Shaping a nanobody against an archaeal site-specific integrase

How can a binder cover a surface where greasy side chains sit among charged ones? This site on an archaeal site-specific integrase mixes leucine, phenylalanine and methionine with acidic and basic residues across helices and loops. Burying nonpolar surface is generally favorable, but taking water from a charge is costly unless a partner replaces it.

The target sequence, possibly one domain of the protein: MRAKYVRLLEDPDVRRWFDNLAAKSIVTATVYLRTLGLYCELNGTDPKAILKFAKTKAFRDGFTDFIRRMERDGKAGSYLARFKKVLHRWLSYNGVNVKLKVNIRGESDTPRIAGERVQTRRSLTES

The starting nanobody: QVQLVESGGGMVQPGGSLRLSCAASGFTFDGGNLSWVRRAPGKGPEWVSTIALYTGLISYADSVKGRFTISRDNAKNTLYLQMNSLKPEDTALYYCARSLFYSSIGDIDHWGQGTQVTVSS

Predicted complex (target, then binder):
Amino acid sequence: MRAKYVRLLEDPDVRRWFDNLAAKSIVTATVYLRTLGLYCELNGTDPKAILKFAKTKAFRDGFTDFIRRMERDGKAGSYLARFKKVLHRWLSYNGVNVKLKVNIRGESDTPRIAGERVQTRRSLTES
Amino acid sequence: QVQLVESGGGMVQPGGSLRLSCAASGFTFDGGNLSWVRRAPGKGPEWVSTIALYTGLISYADSVKGRFTISRDNAKNTLYLQMNSLKPEDTALYYCARSLFYSSIGDIDHWGQGTQVTVSS
């Protein structure tokens, strides 16, 4: 109901990135913004910090550890792959070329969520 | 229902050490961020340190790097700040604070009452 991560758009770079995605698909742009925001929440960071530290080993190792933790928490591989895709798009749009080399089991699988919207169990809201 | 209660403040001489605690209740340490923020006399809030609860990632303000250490005990729902090599300019009211989506002062949704730290001879 409330757009939890819309405050990210107060950063002009996030706004430009979002608007560029939305020119193609507002649904994709919304999913990507929420995914970027959730990443920042769970990792105690923000979109500018991601750009600043993306080329460090610590950032890349931290991303790998984040994915492995979420796998242990039972998250589907296709869901986890979205984080990788979104971070690459955010980095690439801002001219930062970093490849996150983590292998994700089931990356192509369609997630199955019986009776639950995608967002509910984490922040207790979805879609 | 979220409660943050700080303790461990006091008076200490320059060069001394203190350990602050923040007892948290009303949420689990599985998401969001906990921070230490301080307010010196006559000044606005200054961010000190943050730990992301899901990943355990830690950050510090430049003014405290190498002297302060943030940590937590998930079993006790408690956040700590070990403060070493204290200076008079560290004198402040220290708050434990929580934010839900990312770590900045503008996103803090709960504050503790604060614990006073005074560094003077």
């Amino acid at each position: 109901m409330r757009a939890k991560y819309v405050r990210l758009l107060e950063d002009p770079d996030v706004r430009r990135w979002f608007d560029n995605l939305a020119a193609k698909s507002i649904v994709t742009a919304t999913v990507y913004l929420r995914t970027l925001g959730l990443y920042c929440e769970l990792n105690g960071t923000d979109p500018k910090a991601i750009l600043k530290f993306a080329k460090t080993k610590a950032f890349r190792d931290g991303f790998t550890d984040f994915i492995r933790r979420m796998e242990r928490d039972g998250k589907a591989g296709s869901y986890l792959a979205r984080f990788k895709k979104v971070l690459h798009r955010w980095l690439s749009y801002n001219g930062v070329n970093v490849k996150l080399k983590v292998n994700i089991r089931g990356e192509s699988d369609t997630p199955r969520i019986a009776g639950e919207r995608v967002q509910t169990r984490r922040s207790l809201t979805e879609s | 229902q979220v409660q943050l209660v700080e303790s461990g403040g006091g008076m200490v001489q320059p060069g001394g050490s203190l350990r602050l605690s923040c007892a948290a209740s009303g949420f689990t340490f599985d998401g969001g961020n906990l921070s230490w923020v301080r307010r010196a006399p006559g000044k606005g809030p200054e961010w000190v340190s943050t730990i992301a609860l899901y990943t355990g990632l830690i950050s510090y303000a430049d003014s405290v790097k190498g002297r302060f250490t943030i940590s937590r005990d998930n079993a006790k729902n408690t956040l700590y700040l070990q403060m070493n090599s204290l200076k008079p300019e560290d004198t402040a009211l220290y708050y434990c604070a929580r934010s839900l989506f990312y770590s900045s002062i503008g996103d803090i949704d709960h504050w503790g009452q604060g614990t006073q730290v005074t560094v003077s001879s």

All structures and binding effects described here are computed; none has been measured. Numbering runs sequentially along each chain rather than following an antibody scheme. Each step makes replacements in the binder loops (CDR1, CDR2 or CDR3) of the best design so far and is compared with that design.

Leu100→Lys, in CDR3, comes out behind the starting design in the prediction. Leucine only grazes target Glu41, and although lysine could in principle pair with that acid, the variant has no reliable modelled placement. The contacts leave the cause open.

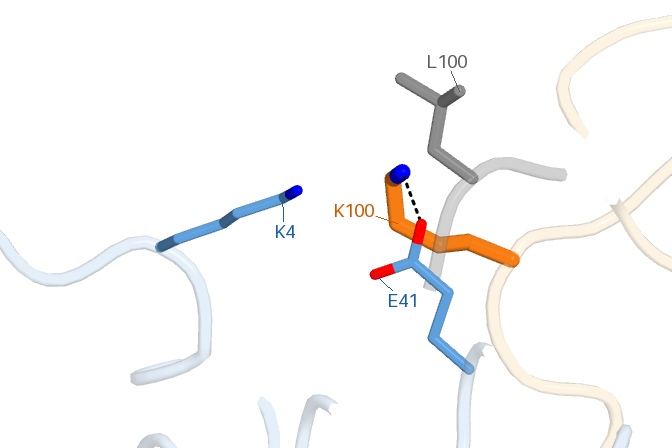
Leu100→Lys near target Lys4 and Glu41, with the old side chain gray, the new one orange and target residues blue. Only one of the repeated predictions is pictured each time, with dashes for its possible hydrogen bonds; the text goes by what most predictions agree on, which may be fewer bonds.

With Phe101→Val + Tyr102→Ala, predicted affinity rises sharply. Phenylalanine rests against target Lys4, Tyr5 and Glu41, sharing a backbone hydrogen bond with the last, while tyrosine meets target Leu8 and Cys40. Afterwards the binder shifts, setting valine against target Tyr5, Cys40 and Glu41 and alanine against Gly44. Smaller side chains may let CDR3 settle better, though neither can be credited alone. Both are carried forward.

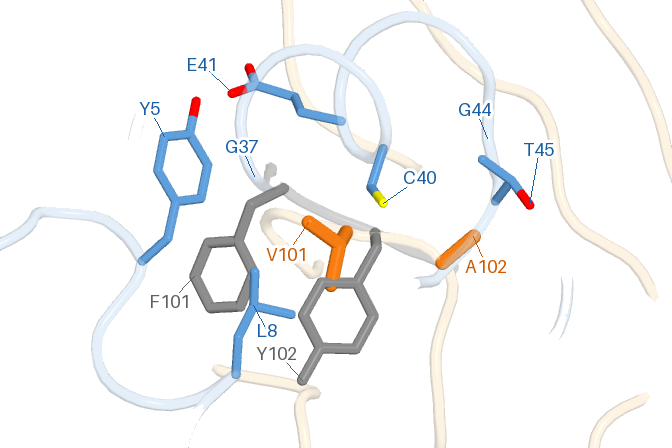
Phe101→Val + Tyr102→Ala among target Tyr5, Leu8, Cys40, Glu41 and Gly44.

Leu57→His, in CDR2, leaves predicted affinity about level and is not kept. Histidine preserves the contact with target Asn43 and adds a hydrogen bond to its backbone, but binder Val101 loses touch with target Glu41, perhaps cancelling the gain.

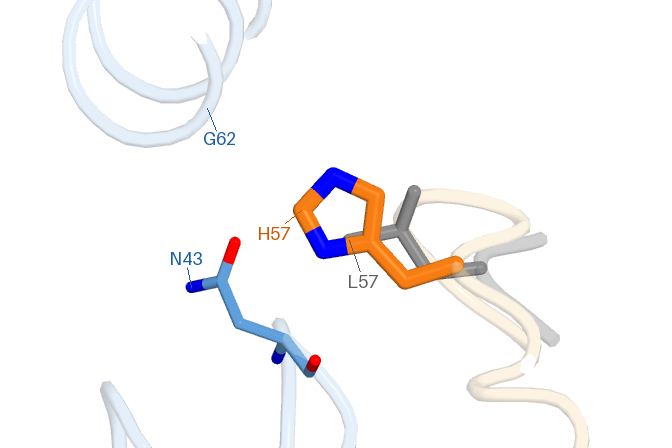
Leu57→His beside target Asn43 and Gly62.

Leu100→Asp comes out behind in the prediction. Leucine now lies against target Lys4, Tyr5 and Glu41; aspartate keeps only Lys4 and brings its negative charge near Glu41. The binder shifts and its Val101 parts from target Cys40 and Glu41. Repulsion and lost packing probably both contribute.

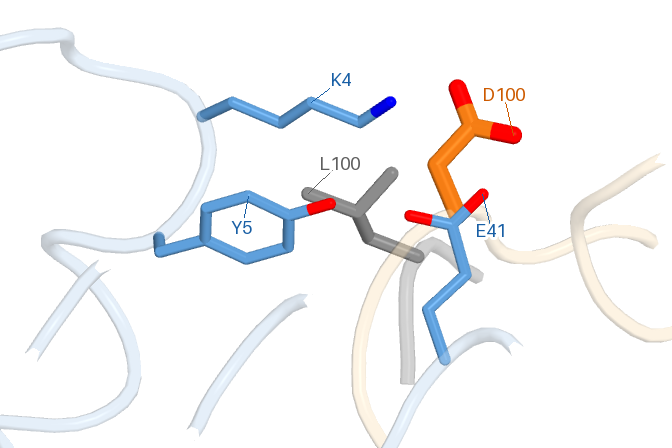
Leu100→Asp with target Lys4, Tyr5 and Glu41.

For Thr55→Asp, in CDR2, predicted affinity falls steeply. Threonine hydrogen-bonds to the backbone of target Leu42 and touches Asn43. Aspartate yields no dependable pose, possibly because a carboxylate is costly to bury beside nonpolar surface.

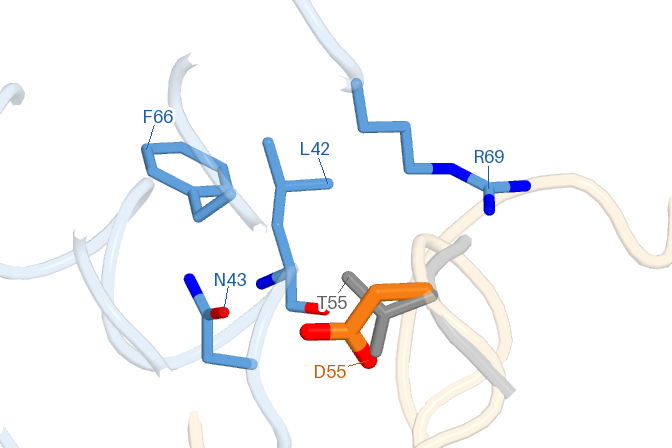
Thr55→Asp laid onto the earlier pose, near target Leu42, Asn43, Phe66 and Arg69.

Ala52→Leu, also in CDR2, comes out far behind in the prediction. Alanine fits against target Asn43, whereas leucine meets Gly44 in a shifted pose. Binder Asn33 and Thr55 lose their hydrogen bonds to the target backbone, suggesting that the extra bulk pries its neighbors away.

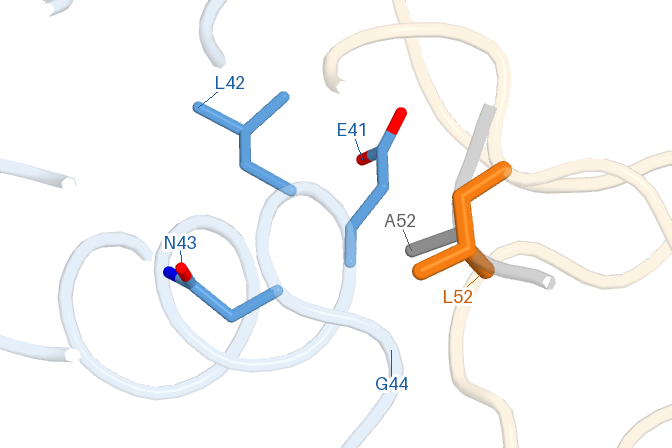
Ala52→Leu beside target Glu41, Leu42, Asn43 and Gly44.

Thr55→Asp + Ala102→Gln brings a large fall in predicted affinity. The old residues contact target Leu42, Asn43 and Gly44; the variant cannot be placed with confidence. Since the aspartate alone does similar damage, glutamine's effect is unknown.

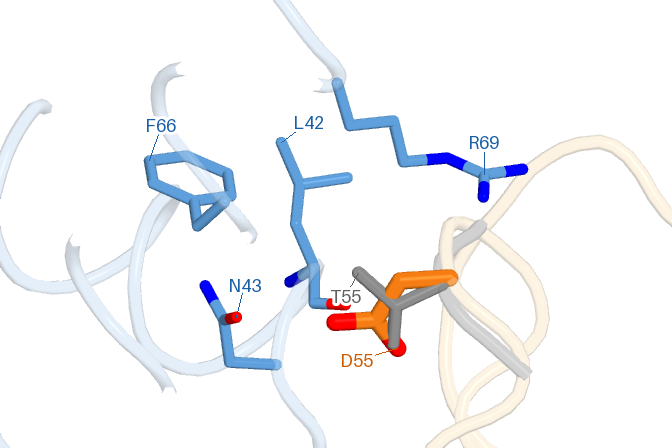
Thr55→Asp from the paired variant, laid onto the earlier pose near target Leu42 and Asn43.

Thr55→Glu lands far behind in the prediction. No trustworthy pose emerges to show what replaces threonine's bond to target Leu42. A longer acid fails like the shorter one, which points to charge more than reach.

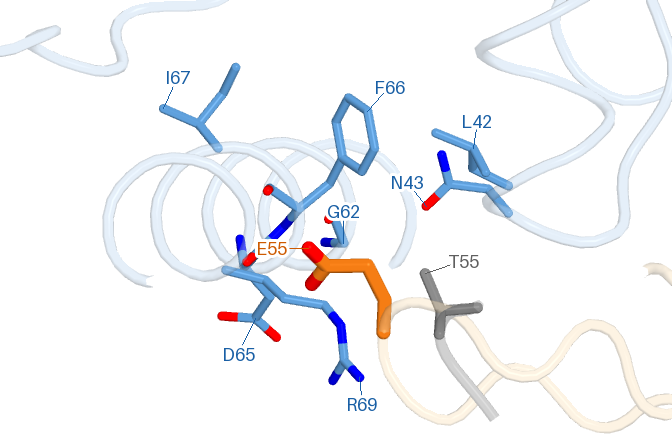
Thr55→Glu laid onto the earlier pose, near target Leu42, Asp65, Phe66 and Arg69.

With Tyr54→Ile, in CDR2, predicted affinity falls a long way. Tyrosine leans on target Leu42 and Arg69, hydrogen-bonds to Asp73, and bonds through its backbone to Arg69. Isoleucine has neither ring nor hydroxyl, which may be why the binder's placement becomes uncertain.

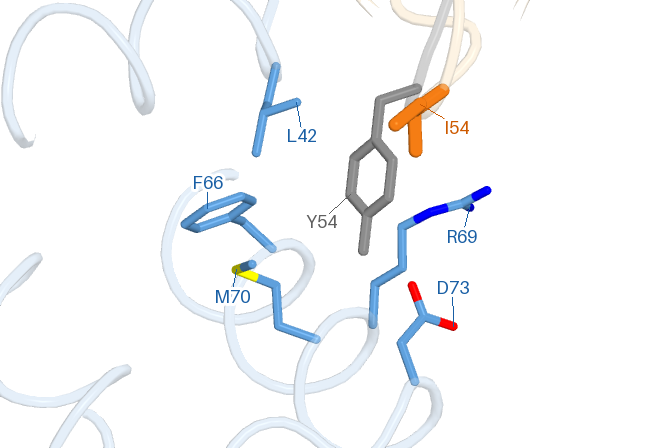
Tyr54→Ile laid onto the earlier pose, near target Leu42, Arg69 and Asp73.

Leu57→Ile comes out ahead in the prediction and joins the best design so far. Both isomers touch target Asn43, and binder Val101 loses its contact with target Glu41, so the contacts do not explain the gain. Branching nearer the backbone might steady the loop.

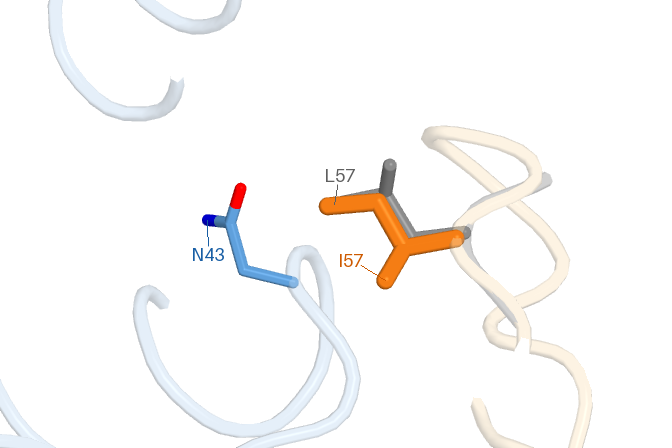
Leu57→Ile beside target Asn43.

When Leu100→Asp is made in this new background, predicted affinity falls. Again, packing across target Lys4, Tyr5 and Glu41 shrinks to Lys4, with like charges close together at Glu41. A new salt bridge from binder Asp109 to target Arg7 apparently cannot compensate.

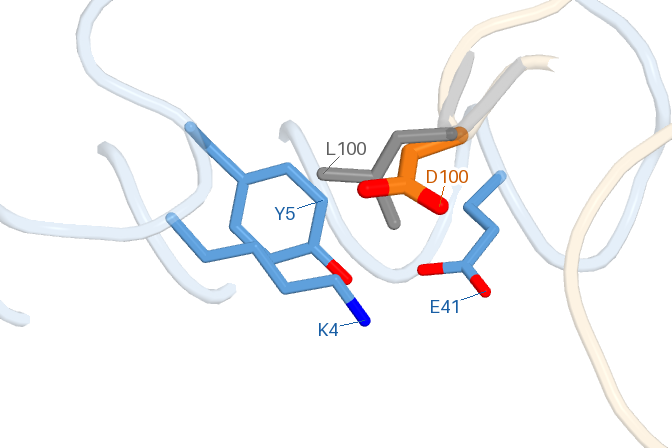
Leu100→Asp near target Lys4, Tyr5 and Glu41.

Ile57→Phe + Gly106→Tyr comes out far behind in the prediction. Where isoleucine nestles against target Asn43, phenylalanine merely brushes Asn43 and Gly44. In CDR3, tyrosine retains glycine's backbone hydrogen bond to target Arg7, while binder Val101 loses target Tyr5. The ring at 57 may fit poorly, but this step cannot separate the two replacements.

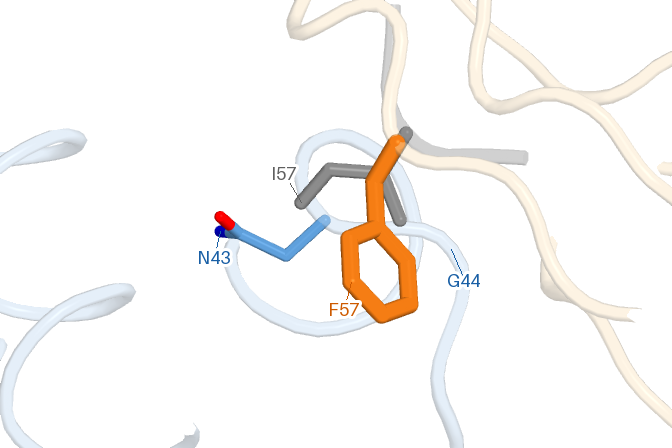
Ile57→Phe beside target Asn43 and Gly44.

Leu100→Pro lowers predicted affinity. Proline hardly reaches target Lys4, Tyr5 and Glu41, which leucine covers. As it adds no charge, lost packing or a constrained backbone is the likely cost.

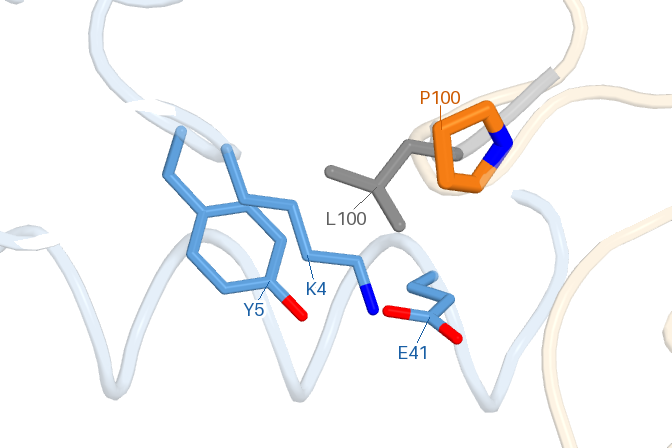
Leu100→Pro with target Lys4, Tyr5 and Glu41.

Tyr54→Trp + Ala102→His ends up behind in the prediction. Tryptophan keeps target Leu42, Arg69 and Met70 but gives up Phe66 and the hydrogen bond to Asp73. Histidine adds packing and a backbone hydrogen bond with target Thr45. Meanwhile, binder Asp107 loses its salt bridge to target Arg7 and approaches the like-charged target Asp46. The blame cannot be divided between the replacements.

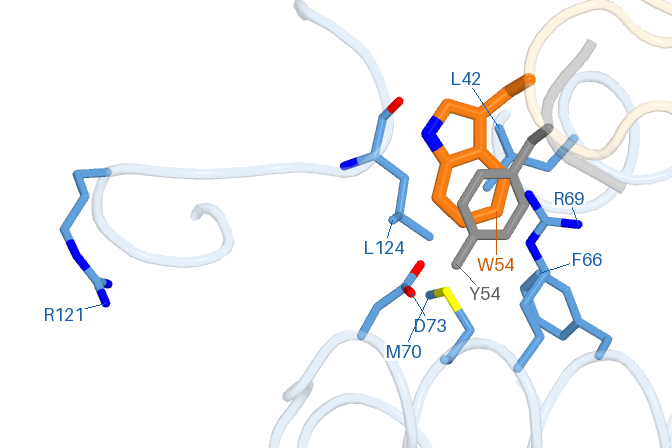
Tyr54→Trp among target Leu42, Phe66, Arg69, Met70 and Asp73.

With Asp30→Phe + Gly106→Glu, predicted affinity falls heavily. Aspartate, in CDR1, only skims target Leu42, and glycine's backbone bonds to target Arg7. Without a reliable pose for the variant, the cause is unresolved.

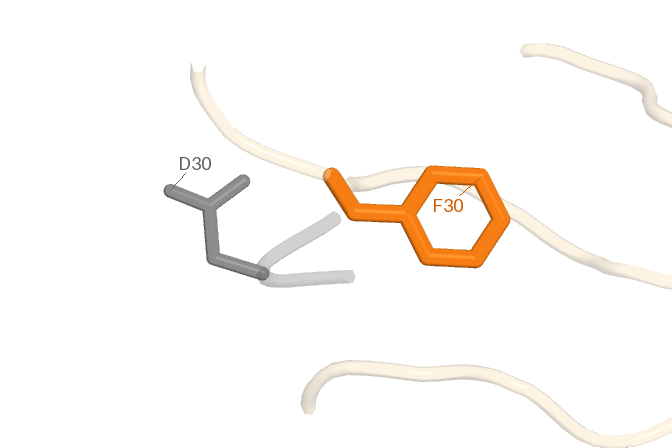
Asp30→Phe laid onto the earlier pose, with no target residue close enough to draw.

Gly106→Tyr alone comes out about even in the prediction and is set aside. The backbone bond to target Arg7 disappears and no lasting contact replaces it, so that bond seems dispensable. This also implicates Ile57→Phe in the earlier pair's loss.

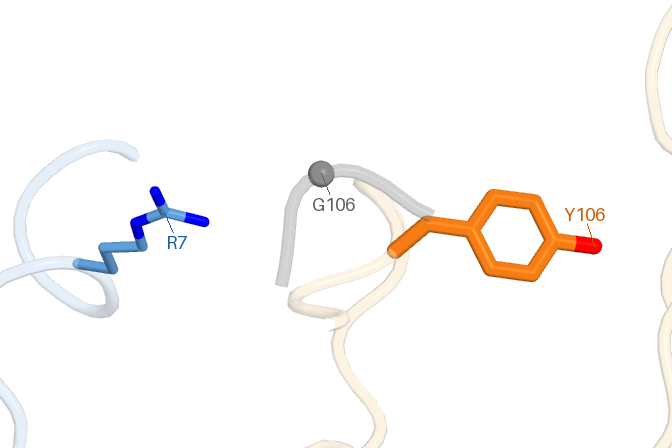
Gly106→Tyr near target Arg7.

Leu100→Phe leaves predicted affinity essentially unchanged, so leucine stays. The ring covers target Lys4 and Glu41 but not Tyr5, and binder Asp107 loses its salt bridge to target Arg7. Another large nonpolar side chain seems able to serve here.

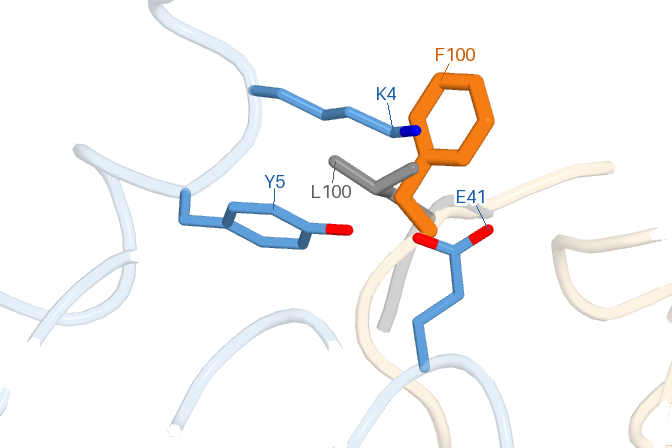
Leu100→Phe with target Lys4, Tyr5 and Glu41.

With Thr55→Phe, predicted affinity rises, and the replacement is kept. Threonine's hydrogen bond gives way to a ring lying against target Leu42, Phe66, Arg69 and Met70. Binder Tyr54 cedes target Phe66 and Arg69, while binder Ile57 gains Arg69 and binder Val101 regains target Glu41. Covering this largely greasy patch plausibly outweighs the lost bond, consistent with the poor showing of acids here.

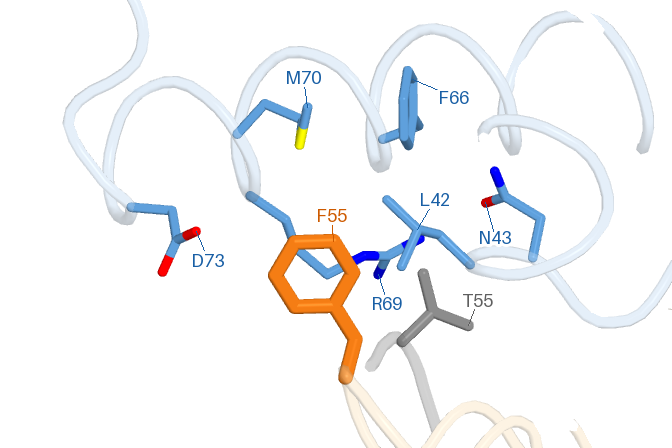
Thr55→Phe among target Leu42, Phe66, Arg69 and Met70.

The best design overall carries Thr55→Phe + Leu57→Ile + Phe101→Val + Tyr102→Ala. It comes out far ahead of the start in the prediction, with a confidently modelled interface.

Its sequence: QVQLVESGGGMVQPGGSLRLSCAASGFTFDGGNLSWVRRAPGKGPEWVSTIALYFGIISYADSVKGRFTISRDNAKNTLYLQMNSLKPEDTALYYCARSLVASSIGDIDHWGQGTQVTVSS

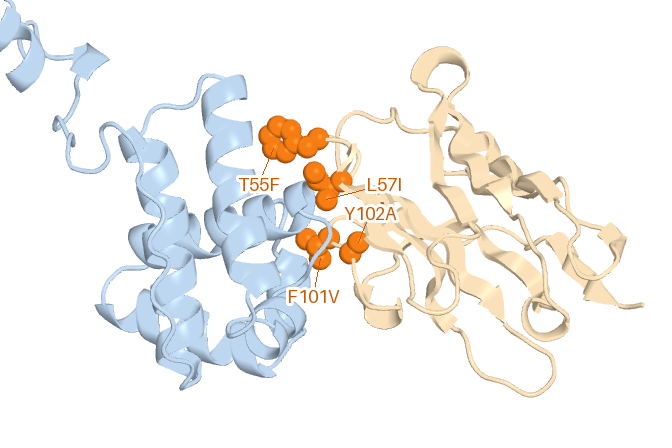
The final complex, with the target pale blue, the binder pale orange and side chains that differ from the start as orange spheres.

The predictions favor a binder whose CDR2 covers the target's nonpolar helical patch with aromatic rings: Phe55 over target Leu42, Phe66, Arg69 and Met70, and Tyr54 hydrogen-bonding to target Asp73. Beside them, they favor a small residue at binder position 52 and isoleucine at 57. In CDR3, they favor leucine or phenylalanine at 100, against target Lys4 and Glu41, followed by the compact pair Val101 and Ala102. Hydrogen bonds from binder Gly32 and Asn33 to target Glu41, and from binder Ala102 to target Thr45, round out the modelled interface. The binder choices predicted to cost affinity are acids at 55, charge or proline at 100, isoleucine at 54, bulk at 52 and, probably, phenylalanine at 57.